Scientist: The target is GSK3B-interacting protein, and the binder is a nanobody. What kind of site are we looking at?

Colleague: A mostly helical surface with a few loop residues, where hydrophobic side chains lie among charged ones. Every structure and binding outcome here comes from prediction, not from measurement.

Scientist: The target sequence is: METDCNPMELSSMSGFEEGSELNGFEGTDMKDMRLEAEAVVNDVLFAVNNMFVSKSLRCADDVAYINVETKERNRYCLELTEAGLKVVGYAFDQVDDHLQTPYHETVYSLLDTLSPAYREAFGNALLQRLEALKRDGQS

The starting nanobody is: QLQLVESGGGLVQAGGSMRLSCAASGSIIRSLMGWHRQAPGKQRELVAAIFDGTIDYDDSVKGRFTISRDNTKNTVYLQMNSLKVEDTAVYYCARRLGILSEPIYWGQGTQVTVSS

Predicted starting complex, target first:
């Protein structure tokens, strides 16, 4: 089950590259949800059993799907769009259009509601990461 | 690609206040946003960072500077109070897509000059 979700392959999708006025600035940088999905996974993988961007579900500049298994061994499929993240299934690569789950603005907010183990693991890690950025003089 | 545009810099007397703005061309809600500064002849340094309501400051500005953001306007702010001559620098807005992600996106910078 192979969908190549490579965020750097879509330069042709950037028909708006020079900061085009055509799109305006209404809350979107003709976003690349593939890039955001990989960033989401990298941020929180340490606090869950498994997490990865779906290779079989649609993966594009406007949507990506993320599979996660929490430390409680519960499995979810998450949809990431400009609106945020929401649970769309209770198995890997599962989209159930009948689910009515709320959007969360961040993966942190969503996983905090789903996984007590995630909540415990992530709280201190964020502060440690911010402190590391200060020490590195990183931009 | 995402663009960041800083504004609000200029000349200010020591002890004064100034507010910088960083307008993003797209959503910053899931991003780690930061303000950095670079004084002449010095390395760029992190001044303040914000991710999902968690905020951290460099010790040299703690208590004087406040970072905030308005996700509906895709804008990050740096309120600078009790400015000192050593705060003189070019201030840059930076975006990471998440806490650990690469790459980092930079604005063009805005000059802040604090005169005694």

Numbering runs sequentially along each chain, without an antibody scheme. What happens with G26F and L32Q together in CDR1, the first binding loop?

Colleague: Binder Gly26 has no lasting contact with the target, and Leu32 only grazes the target's Leu130 and Leu133. Predicted affinity decreases. The variant has no reliable modelled pose, and this pair alone cannot show which change is responsible.

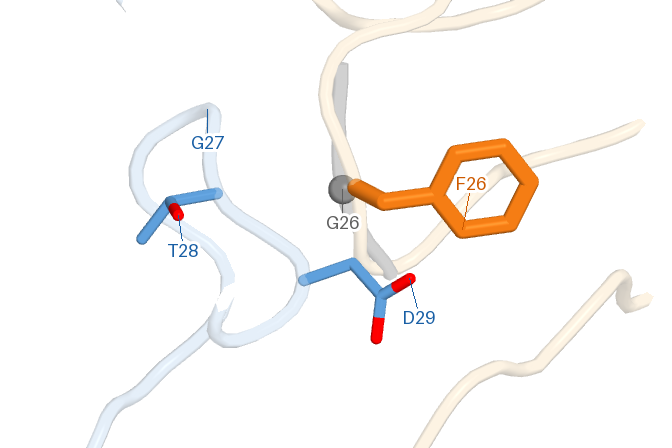
G26F near target Gly27, Thr28 and Asp29, with the variant laid onto the earlier pose; close-ups show the old side chain gray, the new one orange and target residues blue. Only one of the repeated predictions is pictured each time, with dashes for its possible hydrogen bonds; the discussion ignores those that don't recur across predictions.

Scientist: What about L32Q alone, on the starting design?

Colleague: Replacing that leucine beside target Leu130 and Leu133 decreases predicted affinity, again leaving the pose uncertain. A polar amide probably suits those hydrophobic neighbours poorly. This could account for the paired result, so the effect of G26F remains unknown.

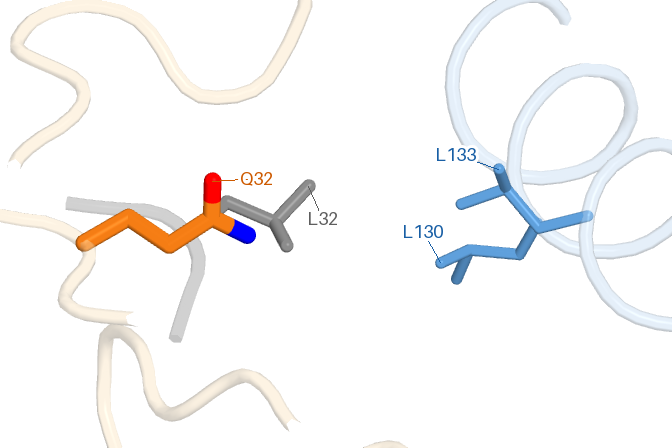
L32Q with target Leu130 and Leu133.

Scientist: How does F51K in CDR2 fare?

Colleague: Binder Phe51 rests against target Leu126. With lysine, predicted affinity decreases, and no dependable pose emerges. The likely cost is trading a ring for a flexible, charged chain on a hydrophobic surface. The starting design stays.

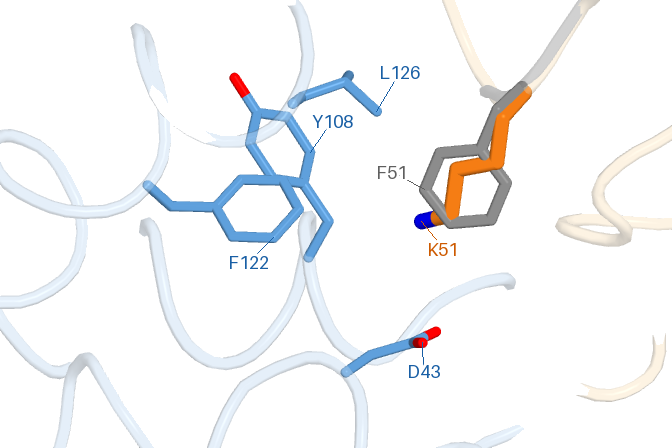
F51K, laid onto the earlier pose, with target Asp43, Tyr108, Phe122 and Leu126.

Scientist: And R30V in CDR1?

Colleague: Binder Arg30 forms a salt bridge with target Glu36 and lies against target Leu80. Predicted affinity is about the same, so the change is not kept. Valine contacts the target's Val40, Thr106 and Tyr108, while binder Glu102 gains a salt bridge to target Arg129. These gains may offset the lost charge pair.

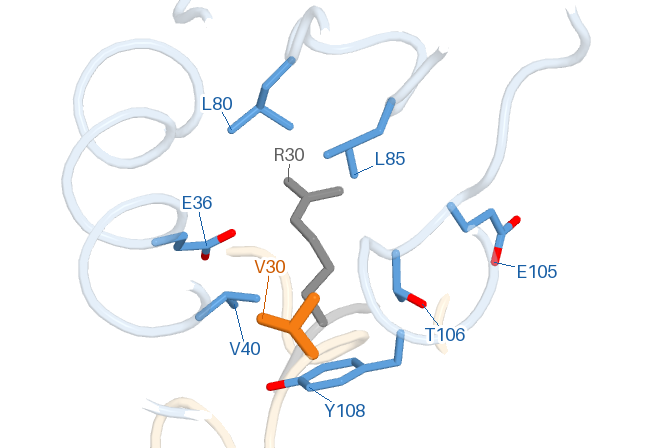
R30V among target Glu36, Val40, Leu80, Thr106 and Tyr108.

Scientist: What does R96E do in CDR3?

Colleague: Binder Arg96 sits close to target Arg129, positive beside positive. Predicted affinity increases greatly, making this the best design so far. Glu96 forms a salt bridge with that arginine, and turning repulsion into attraction is the likely reason.

The pose also shifts. Binder Arg30 gains a salt bridge to target Asp43 and contact with target Tyr108, and binder Asp56 is no longer near the like charge of target Glu131. Backbone hydrogen bonds are lost from binder Tyr57 to target Lys134 and from binder Ile99 to target Asp43, so the effects reach well beyond one pair.

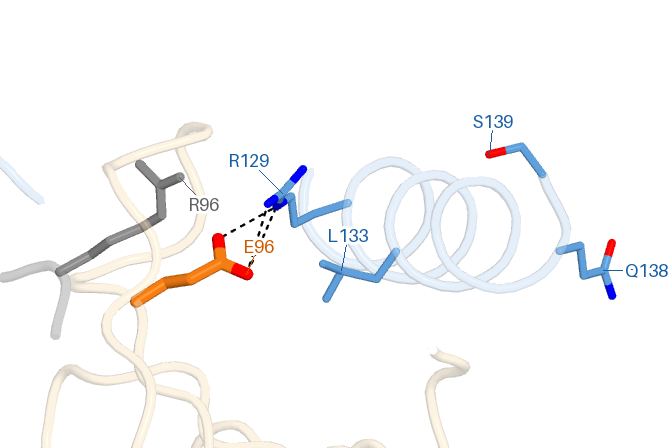
R96E with target Arg129, Leu133, Gln138 and Ser139.

Scientist: With R96E carried forward, what about I29G in CDR1?

Colleague: Binder Ile29 lies against the target's loop residues Glu105 and Thr106. The change decreases predicted affinity. Glycine only brushes target Thr106 and Tyr108, so the loss probably reflects missing side-chain packing, and perhaps a more flexible CDR1.

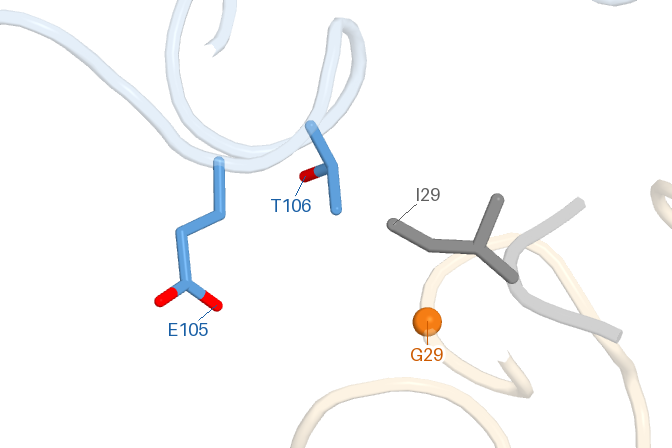
I29G beside target Glu105 and Thr106.

Scientist: And I29L at the same position?

Colleague: Compared with isoleucine on target Glu105 and Thr106, predicted affinity is essentially unchanged. Leucine retains the Glu105 contact. Taken with the glycine result, this suggests that bulk matters more here than exact branching. The binder keeps Ile29.

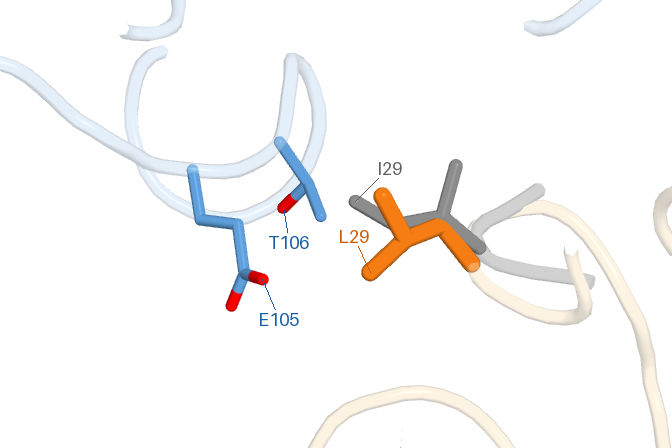
I29L beside target Glu105 and Thr106.

Scientist: What comes of G98S in CDR3?

Colleague: Binder Gly98 makes only glancing contact with target Asp43. Predicted affinity increases, and G98S joins R96E in the best design so far. Serine touches that aspartate just as lightly, so the contacts do not explain the gain. It might restrain the loop more than glycine does, but that is conjecture.

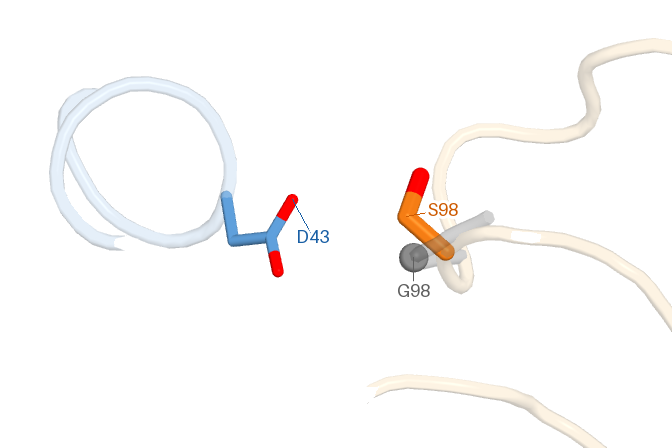
G98S next to target Asp43.

Scientist: Suppose CDR2 takes D52S and D56F together?

Colleague: Binder Asp52 hydrogen-bonds to target Thr106 and contacts target Tyr108. Binder Asp56 lies against target Leu130 and forms a salt bridge with target Lys134. For this pair, predicted affinity decreases.

Ser52 still meets the tyrosine, Phe56 meets the leucine and lysine, and binder Glu96 adds packing against target Arg129. However, the hydrogen bond and the lysine salt bridge are gone. Packing probably cannot replace those polar links, though the cost cannot be divided between the changes.

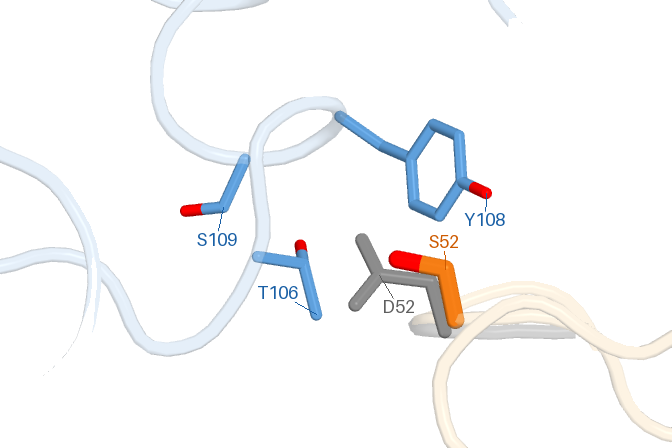
D52S with target Thr106, Tyr108 and Ser109.

Scientist: What about T54V, also in CDR2?

Colleague: Binder Thr54 sits against target Leu126. Predicted affinity holds about level. Valine has a similar shape and makes the same contact, which suggests that the hydroxyl matters little. Threonine stays.

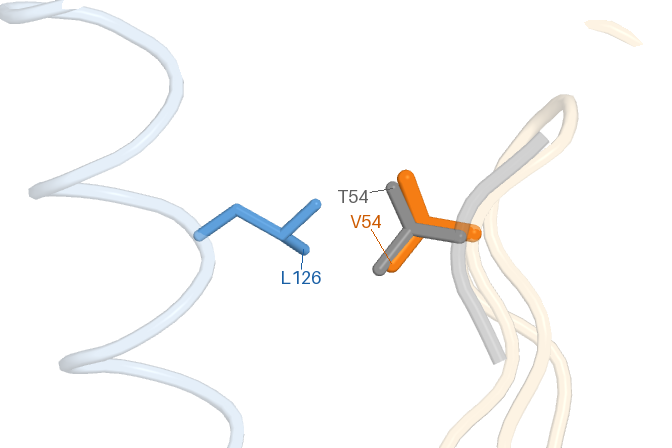
T54V against target Leu126.

Scientist: How does the design respond to E96P?

Colleague: Binder Glu96 has its salt bridge to target Arg129 and also contacts target Leu133. Predicted affinity decreases sharply. Proline touches the arginine but cannot pair with its charge, and the pose shifts.

Binder Ile99 and Ser101 gain backbone hydrogen bonds to target Arg129, and binder Leu32 settles against target Leu130, while Ile99 loses target Ala125. The new contacts apparently fall well short of replacing the salt bridge, and proline may also distort CDR3. Glu96 is retained.

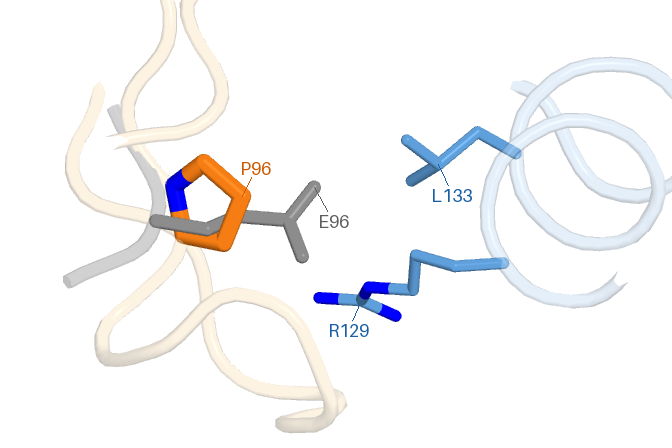
E96P with target Arg129 and Leu133.

Scientist: What happens with F51H and G53R together in CDR2?

Colleague: In the current pose, binder Phe51 nestles against the target's Tyr108, Phe122 and Leu126, while binder Gly53 has no persistent partner. Predicted affinity increases, and both changes enter the best design so far.

His51 keeps the same neighbours, and Arg53 just reaches target Ser109 and Asp112. A smaller, more polar ring may fit well, or arginine may benefit from the nearby negative charge. Neither change can take the credit alone.

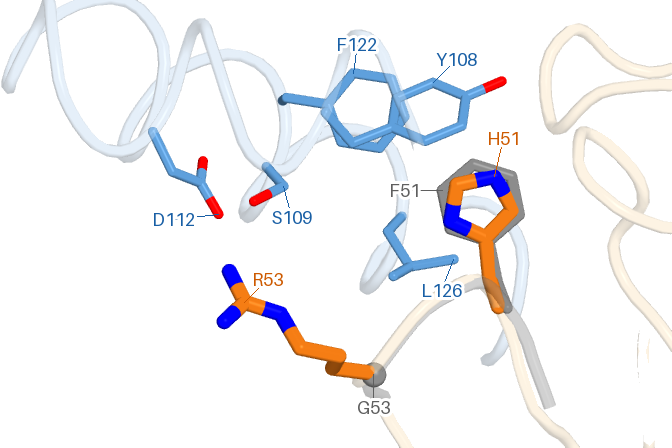
F51H and G53R with target Tyr108, Ser109, Asp112, Phe122 and Leu126.

Scientist: From there, what does H51I do?

Colleague: It replaces the ring lying against target Tyr108, Phe122 and Leu126, and predicted affinity decreases. Isoleucine keeps the tyrosine and leucine contacts but loses Phe122, although binder Arg30 picks up target Ala39. A flat ring probably spans this patch better than a branched chain.

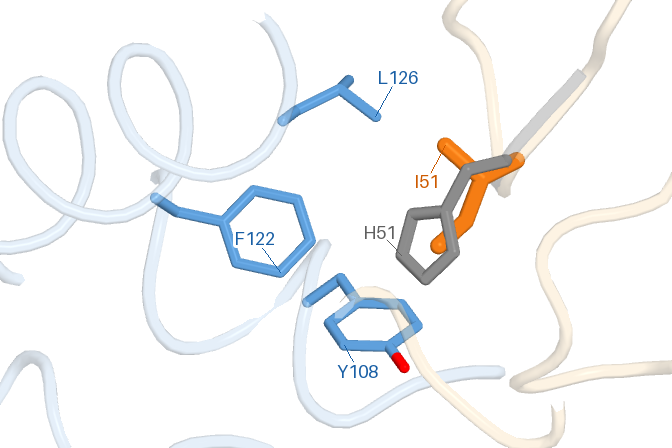
H51I with target Tyr108, Phe122 and Leu126.

Scientist: And R30K in CDR1?

Colleague: Binder Arg30 now forms salt bridges with target Glu36 and Asp43 and leans on target Tyr108. Lysine decreases predicted affinity. It preserves all those interactions, so the local contacts offer no explanation. Elsewhere, the binder's framework residue Asn71 loses its hydrogen bond to target Glu105, which may contribute.

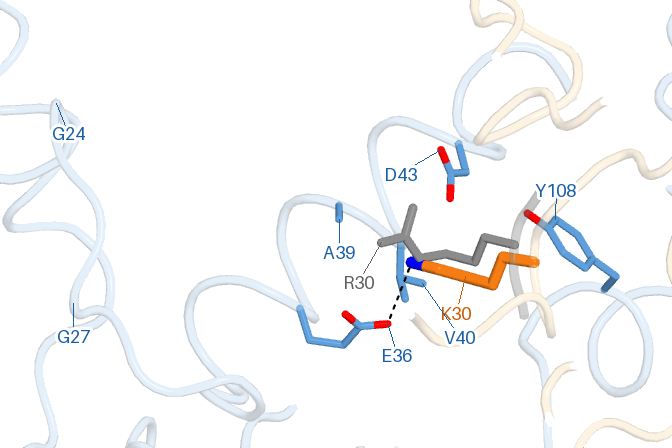
R30K among target Glu36, Ala39, Val40, Asp43 and Tyr108.

Scientist: What is the effect of D56E in CDR2?

Colleague: Binder Asp56 contacts target Leu130 and pairs with the charge of target Lys134. Predicted affinity stays about the same. Glutamate keeps both interactions and adds packing against the lysine, suggesting that either acid can serve. Aspartate remains.

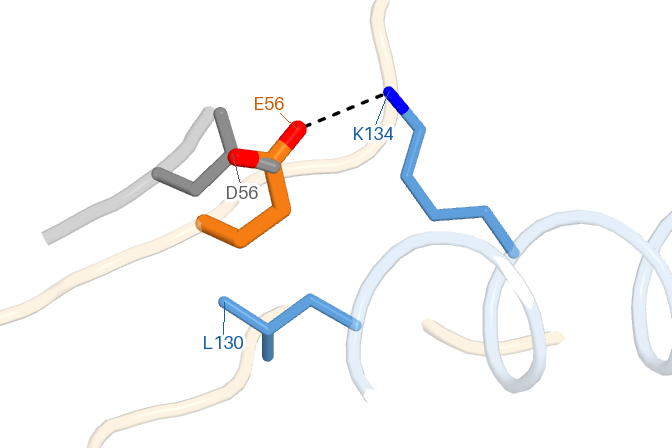
D56E with target Leu130 and Lys134.

Scientist: How about I28V in CDR1 combined with H51F?

Colleague: Binder Ile28 makes no sustained target contact, and His51 sits on the target's Tyr108, Phe122 and Leu126. Here predicted affinity decreases. Val28 also lacks a partner and Phe51 meets the same patch, so the contacts leave the result unexplained. Histidine may be the preferred ring, but I28V could instead be affecting the shape of CDR1.

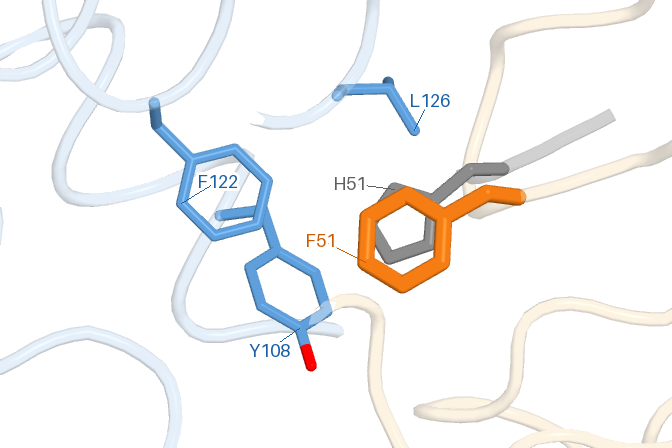
H51F with target Tyr108, Phe122 and Leu126.

Scientist: What about G26N in CDR1 with S101D in CDR3?

Colleague: Binder Gly26 has no regular target partner, and Ser101 only skims target Arg129. There is no clear change in predicted affinity, and the pair is not kept. Neither new residue engages the target consistently, which is probably why.

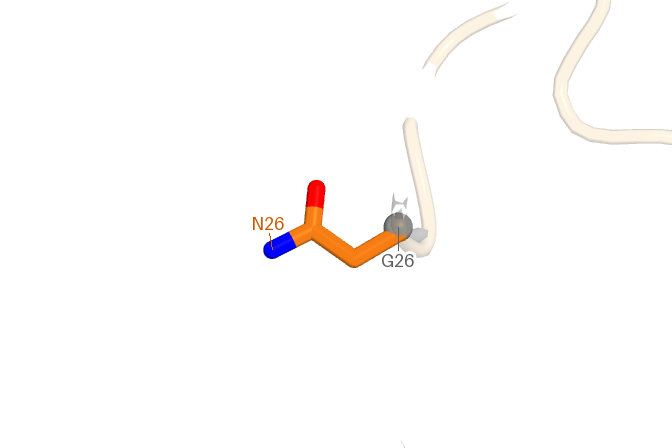
G26N, with the old binder laid onto the new pose and no target residue close enough to draw.

Scientist: And S101D by itself?

Colleague: Swapping that serine at the fringe of target Arg129 leaves predicted affinity about where it is. Binder Asp101 forms no lasting contact. An added acid seems to need the right placement to benefit from the arginine.

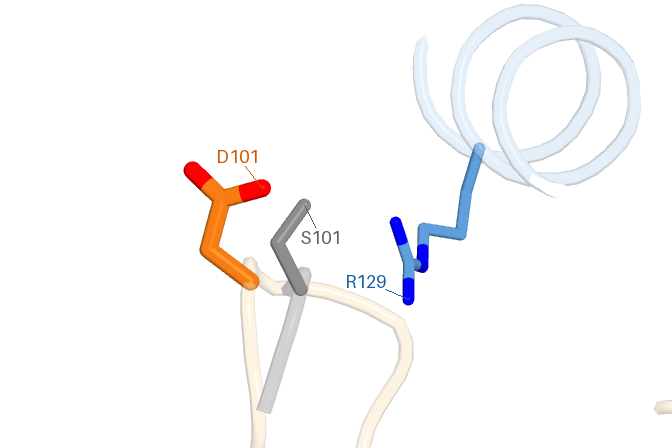
S101D near target Arg129.

Scientist: Which design is best overall?

Colleague: The one carrying F51H, G53R, R96E and G98S. Its predicted affinity is far higher than the starting design's, and its interface is modelled with confidence.

Its sequence is: QLQLVESGGGLVQAGGSMRLSCAASGSIIRSLMGWHRQAPGKQRELVAAIHDRTIDYDDSVKGRFTISRDNTKNTVYLQMNSLKVEDTAVYYCARELSILSEPIYWGQGTQVTVSS

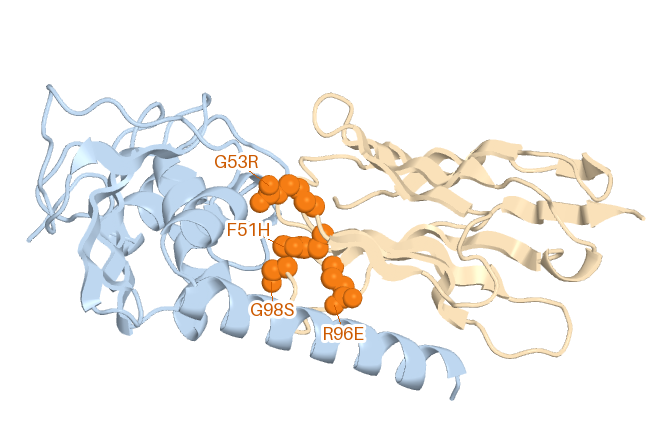
The whole final complex, with the target pale blue, the binder pale orange and side chains that differ from the start as orange spheres.

Scientist: So what does this target want from a binder?

Colleague: The predictions favor matched charges around a hydrophobic patch. The clearest preference is glutamate at binder position 96, facing target Arg129. Binder Arg30 pairs with target Glu36 and Asp43 and does better than lysine, although valine is tolerated in the starting pose. Either acid at binder position 56 can pair with target Lys134, while binder Asp52 and Asn71 hydrogen-bond to target Thr106 and Glu105, respectively.

For packing, they favor a ring at binder position 51 against target Tyr108, Phe122 and Leu126, with histidine alongside Arg53 the best combination seen. Binder position 29 suits isoleucine or leucine, position 54 accepts threonine or valine, and serine beats glycine at 98 for unclear reasons. Binder Ile99 covers target Phe122, Ala125 and Leu126, and binder Leu100 meets target Phe46, though no variant tests those two positions.

On the binder, the predictions argue against arginine or proline at 96, lysine or isoleucine at 51, glutamine at 32, glycine at 29, and giving up the acids at 52 and 56 together.